Side-chain changes in a minibinder against a transglycosylase SLT domain

The target is a transglycosylase SLT domain-containing protein from Alphaproteobacteria.

Target sequence: MKRAVLSAVAGLASLFLTATAQAKIPGITPTTIRDCILAAAKVYREPPAVLLILLNVEGGTLGAVSENSNATVDIGPMQVNQIWIPAVAAHWHASRQATFLALRDNFCANVEAGAWILRQGLDEANGDLWGGVAFYHSHTPEYQRRYLLAVLKQALRLEQSARQPAAGARESSITADTTSNGSGG

Starting binder: MSKYSKLAKLMIKFLEENPGATVEEFKKKYKEFKKALKDPNSPYYDEDSSEDFLDILFGFFDL

Co-folded model of the target and the binder:
Amino acid sequence: MKRAVLSAVAGLASLFLTATAQAKIPGITPTTIRDCILAAAKVYREPPAVLLILLNVEGGTLGAVSENSNATVDIGPMQVNQIWIPAVAAHWHASRQATFLALRDNFCANVEAGAWILRQGLDEANGDLWGGVAFYHSHTPEYQRRYLLAVLKQALRLEQSARQPAAGARESSITADTTSNGSGG
Amino acid sequence: MSKYSKLAKLMIKFLEENPGATVEEFKKKYKEFKKALKDPNSPYYDEDSSEDFLDILFGFFDL
Repeated sequence: MKRAVLSAVAGLASLFLTATAQAKIPGITPTTIRDCILAAAKVYREPPAVLLILLNVEGGTLGAVSENSNATVDIGPMQVNQIWIPAVAAHWHASRQATFLALRDNFCANVEAGAWILRQGLDEANGDLWGGVAFYHSHTPEYQRRYLLAVLKQALRLEQSARQPAAGARESSITADTTSNGSGG
Repeated sequence: MSKYSKLAKLMIKFLEENPGATVEEFKKKYKEFKKALKDPNSPYYDEDSSEDFLDILFGFFDL
């Protein structure tokens, strides 16, 4: 039983490494994504796969400042909402301005802040994963449900992509030009 | 196809068919489907299911 757990952990590490290659953020290498996520997950006791899924669901990039309908902005790769700036600033012992700039421009700082915010949601949900993930996004039930749906779809995509790399090779051969303009036929 | 793919598909279908579902209903259904995948008498039964792998990948959070 305990030896089977060790084997499963090794298999999951391989799946996580493959899945980080699927997270495409301009200007950030997959190695950097992996290292920042693993570090944040360790500090806040969160599954690295969950952080990777949230990163992909949020879809932000370095430099991103995205307006919400409630006149707030979401910042950077994890789309950290500006309402968190006072708390993150306190957590980092930094000014609010320095916090905003780090959230916008520093990938690992943004991921660390996102992971810290997820920990707040998990604690509010008494350790429940799905409650914590819902709270990461919103306290409005309608938005929570839409987010959980997006998270499940992203988890499915990453898991399937990580398990079936050969599918891409077949797609490439199809585009190798089958037809010409012509009448050559 | 993995057992987690099957669970994720069941949960996606549940949310799509139930636009009023709350997070609490989601959590209840998640536990129900997870249990049903391991129950030989369930229509969802999947004998390839491994509790250790499921717990590591998607089910850490009741520890």

All structures and effects described here come from computational predictions of the interface, and none is measured.

The first mutant is V23I, in the binder's second helix, where valine touches target Q144 and L148. The binder's predicted hold on the target is essentially unchanged. Isoleucine meets target W130 instead, apparently an even trade, and the starting design remains the current lead.

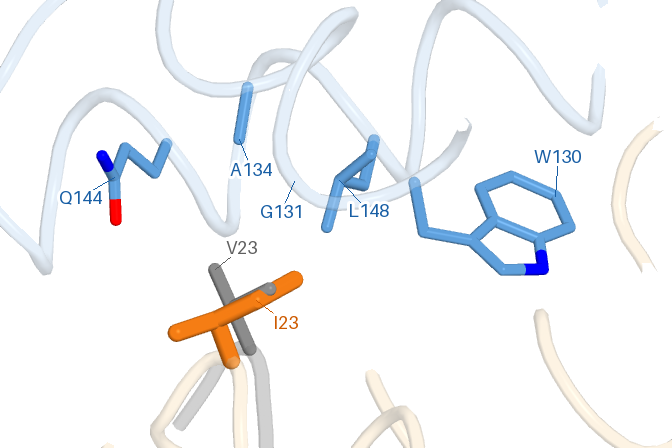
V23I near target W130, Q144 and L148, with the old side chain gray, the new one orange and target residues blue. These views use one predicted model apiece and draw its polar contacts as dashes; the description keeps to bonds found in a majority of the models.

D62E lengthens an acidic residue in the binder's tail that has no consistent target contact. As a variant of the current lead, it is predicted to be about equally effective. Glutamate only grazes target G127, probably too lightly to matter.

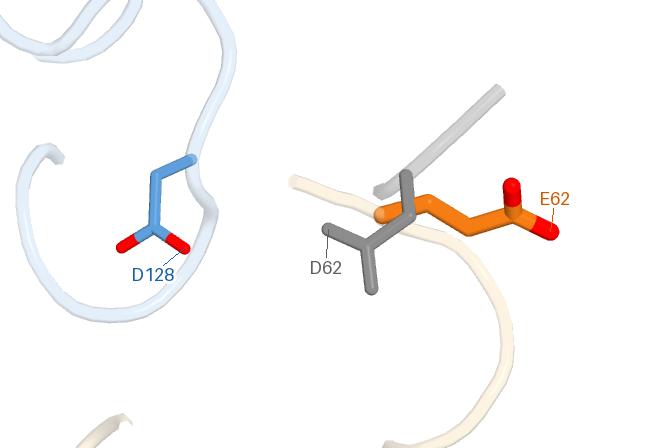
D62E beside target D128.

I12S replaces a first-helix isoleucine nestled against target L149, L152 and K153. As far as predicted binding goes, it is severely detrimental. Serine just brushes target L149 and K153, and the binder shifts. A small polar group likely cannot cover this greasy patch.

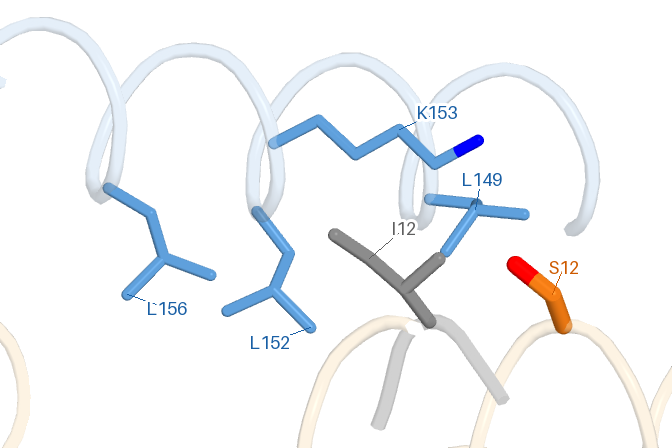
I12S with target L149, L152, K153 and L156.

P19N, F26Y and Y30M come together. Binder loop residue P19 makes a backbone hydrogen bond to target R145. In the second helix, F26 lies against target W130, L148 and L152, and Y30 against W130. According to the prediction, this mutant binds much like the current lead. All those contacts survive, plausibly because the bond uses the backbone and the helix side chains stay bulky.

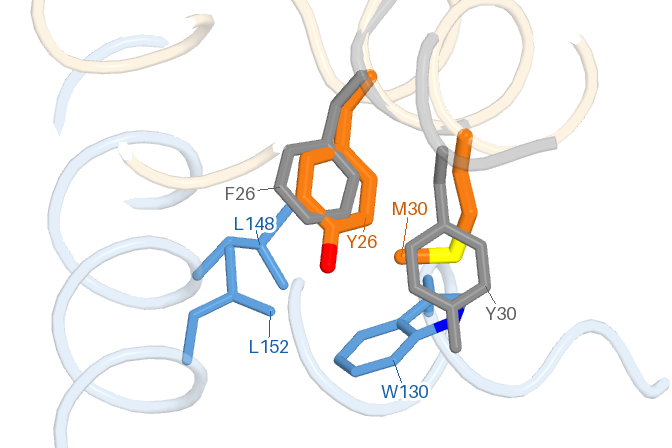
F26Y and Y30M with target W130, L148 and L152.

The next mutant combines L15A, F26W and F58Y, one in each helix. Binder L15 rests on target L148 and L149, F26 covers the target's W130 patch, and F58 skims target L129 and A155. With these substitutions, predicted binding declines sharply. The binder cannot be placed reliably, so there are no contacts to show which change is responsible.

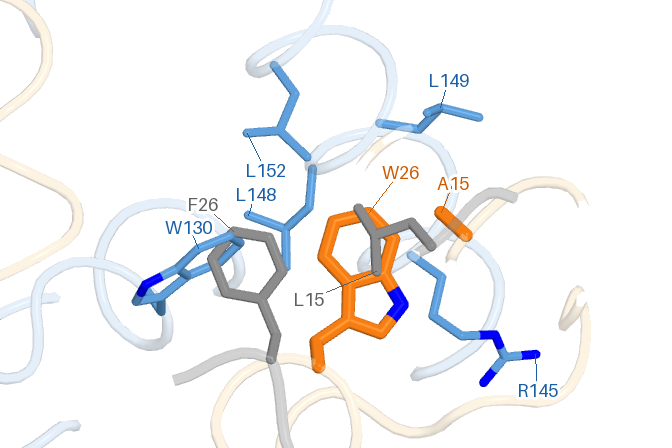
F26W and L15A with target W130, L148, L149 and L152.

F61Q removes a ring in the binder's tail that sits on target P47 and L129. The modelled hold on the target stays about the same. Glutamine finds no lasting partner, but the binder shifts and its F58 and F60 meet target L129, perhaps compensating.

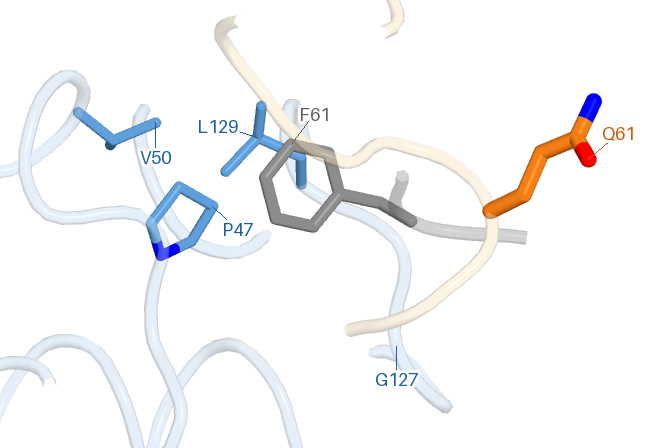
F61Q near target P47 and L129.

L15I changes only the branching of the binder residue on target L148 and L149. This mutant is predicted to be a weaker binder than the current lead. Isoleucine touches target R145 and L149 but loses L148, suggesting that shape matters here as well as hydrophobicity.

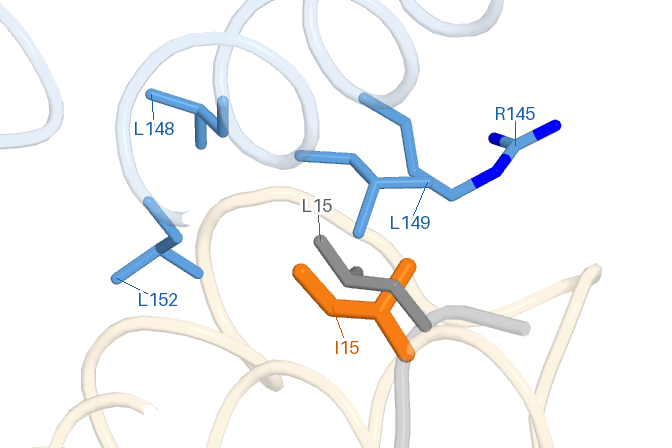
L15I with target R145, L148 and L149.

S2A, I12V and I56M alter the binder's N-terminal hydrogen bond to target E159, its contact with target L149, L152 and K153, and a third-helix contact with target A8 and L12, respectively. For predicted binding, the combination is neutral. Alanine loses the bond and methionine keeps only target A8. Valine retains all three partners, so a slightly smaller hydrophobe seems adequate.

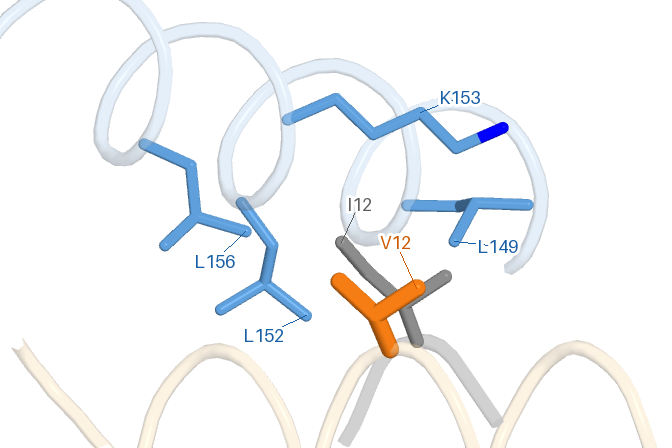
I12V with target L149, L152 and K153.

I56M now comes with I12A and L15S, which shrink two binder residues covering target L148, L149, L152 and K153. The prediction has this mutant binding worse than the current lead. Alanine keeps only target L149, serine hydrogen-bonds to target R145, and methionine touches target A8. The binder shifts, and its E16 loses a salt bridge to target K153. The new polar bonds apparently cannot repay these losses.

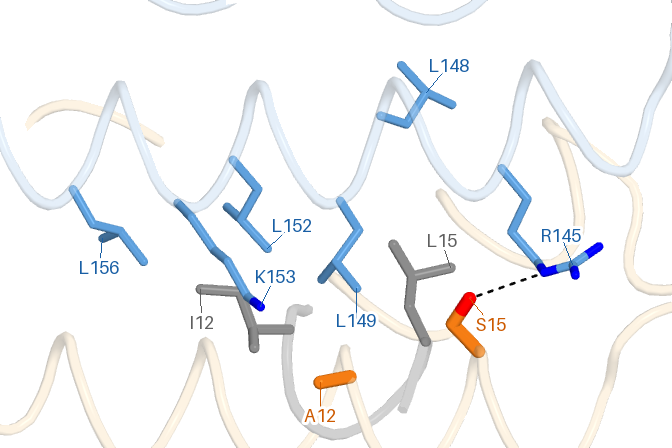
L15S and I12A with target R145, L148, L149 and L152.

L15D, Y30V and I56F change binder residues that touch target L148 and L149, W130, and A8 and L12, respectively. When they enter the current lead, computed binding falls steeply. Aspartate forms a salt bridge with target R145 but loses L148, valine leaves target W130, and phenylalanine keeps target L12. The binder moves, and lost hydrophobic cover is a likely cause, though no substitution is isolated.

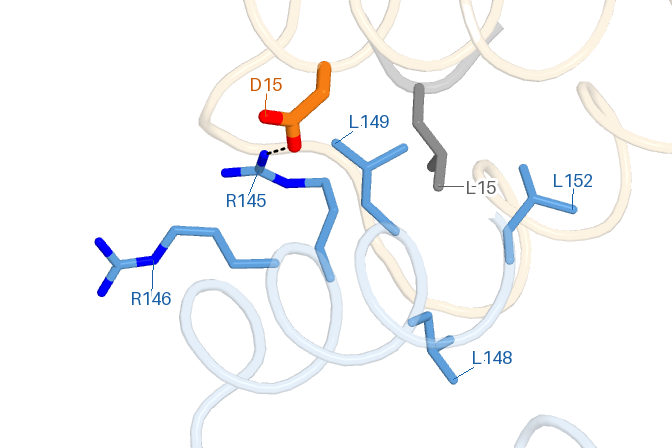
L15D with target R145, L148 and L149.

Y4K replaces a tyrosine in the binder's N-terminal loop that has no stable target contact. The predicted hold on the target is stronger, and this mutant becomes the current lead. Lysine has no stable partner either, so its own contacts do not explain the gain. Elsewhere, binder N18 gains a backbone hydrogen bond to target R145, while binder F53 and F58 settle against target A155 and L129, respectively.

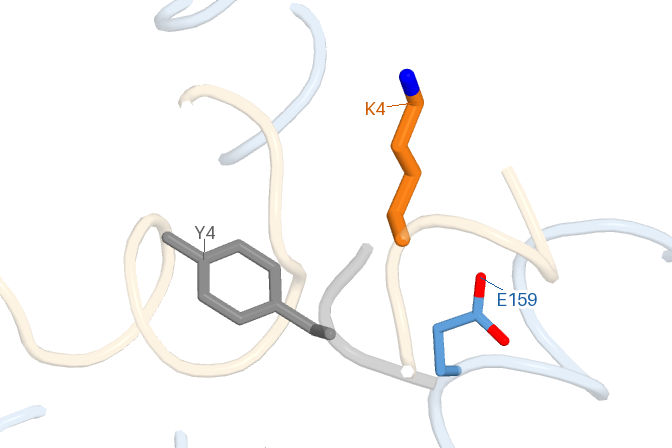
Y4K near target E159.

F61R puts a charge in the binder's tail, where phenylalanine now touches target E46, P47 and P48. It is modelled as an equally effective binder and is not kept. Arginine makes no persistent contact, while binder L54 picks up target W130 and L152, possibly offsetting the loss.

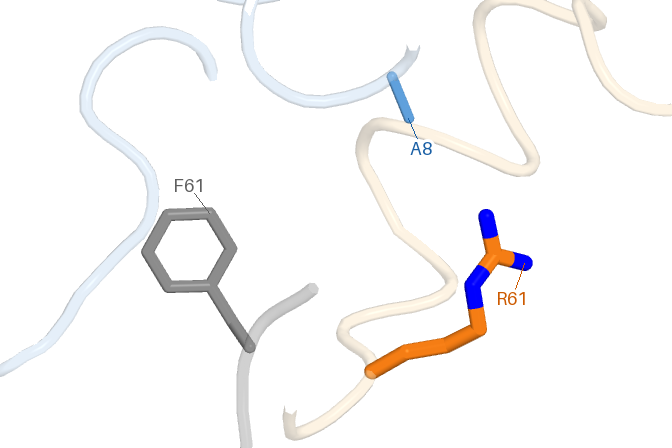
F61R with target A8, the old binder overlaid on the new pose.

L15Y, F53Y and L63S are tried together. Binder L15 covers target L148 and L149, and third-helix F53 touches target L15, A155, L158 and E159. The binder's terminal L63 meets target P47, L122, G127 and L129, with a backbone bond to target R119. In terms of expected binding, the set is detrimental. Both tyrosines remain engaged, but serine loses its contacts. That loss or the hydroxyls added to nonpolar sites could be responsible.

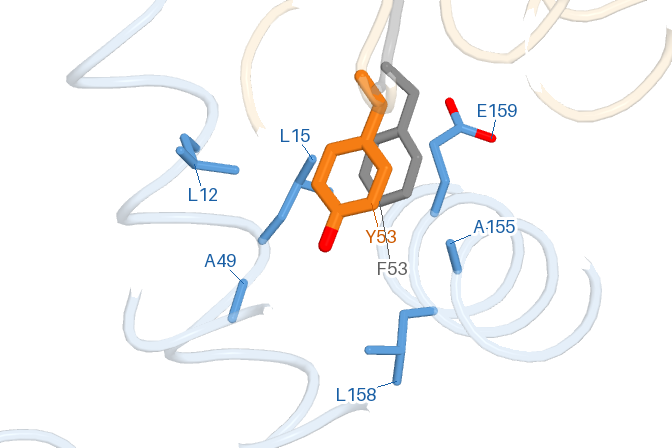
F53Y with target L12, L15, A155 and E159.

L63W enlarges that same terminal leucine beside target P47 and L129. According to the prediction, it binds no differently from the current lead. Tryptophan keeps the bond to target R119 and lies along R45, E46 and P47. Binder F61 loses the latter two, so one contact may simply replace another.

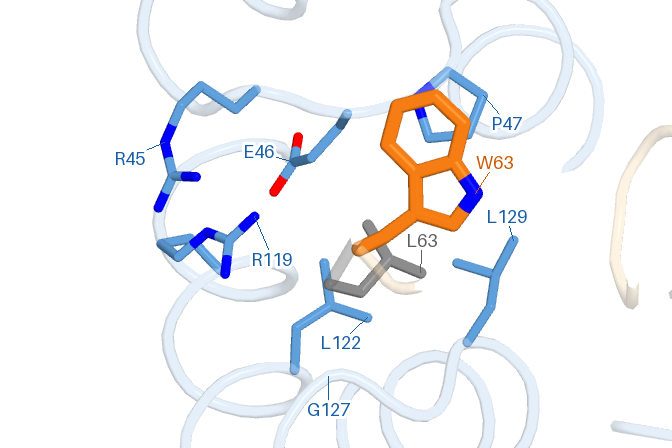
L63W with target R45, E46, P47 and R119.

S2G, M11E and L63H change a binder serine grazing target E159 and R163, a first-helix methionine on target L152, and the terminal leucine again. With them in place, predicted binding holds steady. Glycine makes a backbone bond to target R163, glutamate still touches target L152, presumably through its carbon chain, and histidine only skims target G127. The terminal packing appears dispensable here.

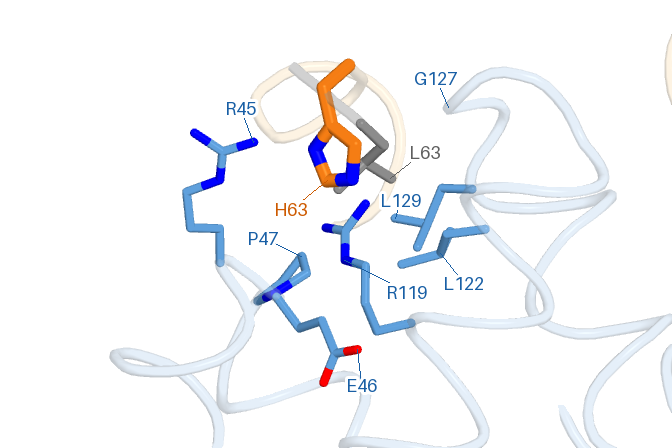
L63H with target P47, R119, G127 and L129.

M11F, E24K and F61Y alter the binder's methionine on target L152, a second-helix glutamate without a regular partner, and the ring on target E46, P47 and P48. This mutant's computed hold is far weaker. Phenylalanine keeps target L152, lysine stays free, and tyrosine keeps target P47 and P48. Binder N18, V23 and F53 each lose a contact, but nothing clearly explains so large a drop.

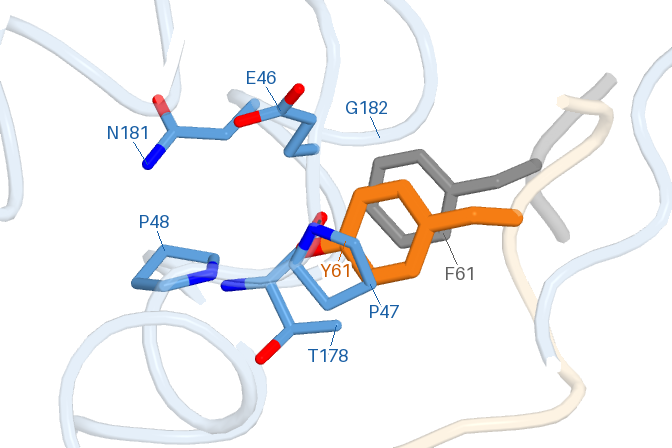
F61Y with target E46, P47 and P48.

S5G, F53L and I56R come next. Binder loop residue S5 hydrogen-bonds to target E159, F53 sits among target L15, A155, L158 and E159, and I56 touches target L12. This mutant is predicted to be a stronger binder and becomes the current lead. Leucine fits against target A155, L156 and E159, while glycine only brushes target L156 and arginine skims target G11, L12 and L15. Leucine may suit that helix face better, but the credit cannot be divided.

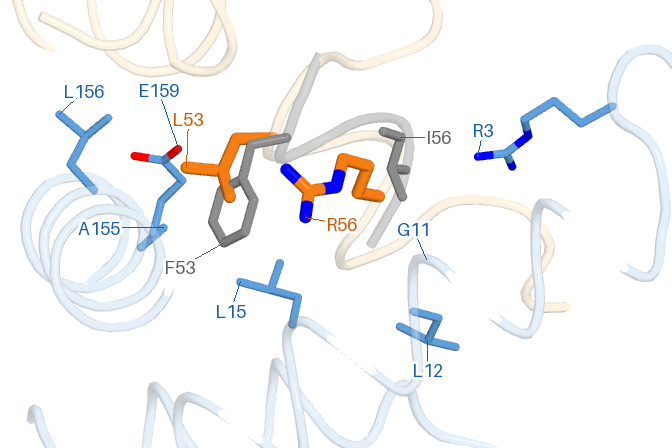
F53L and I56R with target L12, L15, A155, L156 and E159.

F26L removes the binder ring spanning target W130, L148 and L152. In the prediction, it binds worse than the current lead. Leucine keeps target W130 and L148 but misses L152. Since tyrosine earlier kept all three, the reach of a ring probably matters.

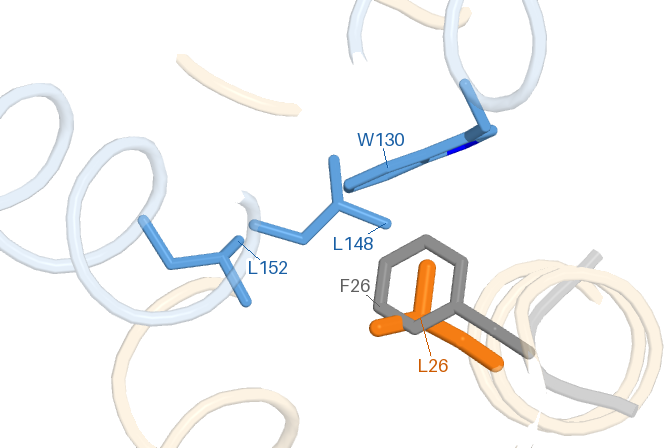
F26L with target W130, L148 and L152.

The best design overall carries Y4K, S5G, F53L and I56R: MSKKGKLAKLMIKFLEENPGATVEEFKKKYKEFKKALKDPNSPYYDEDSSEDLLDRLFGFFDL

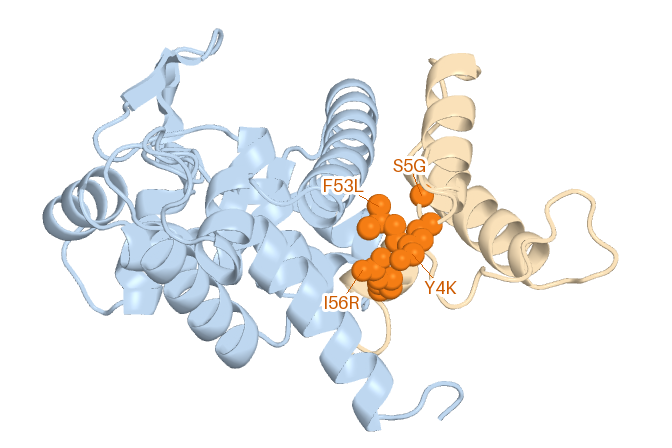
The final complex, with the target pale blue, the binder pale orange and side chains changed from the start as orange spheres.

The predictions favor hydrophobic cover over target W130 and the helix face bearing L148, L149, L152 and L156. On the binder, that means isoleucine or valine at 12, leucine at 15, phenylalanine or tyrosine at 26, and a long side chain such as tyrosine or methionine at 30. Backbone bonds to target R145 and a salt bridge from binder E16 to target K153 border this core. Binder K4 is favored, as are G5, L53 and R56 as a set, while tail positions 61 to 63 tolerate several replacements.

The predictions disfavor serine at binder position 12, leucine at 26, and M11F, E24K and F61Y together. Every mutant replacing binder L15 is also predicted to bind worse, even those that gain polar bonds to target R145.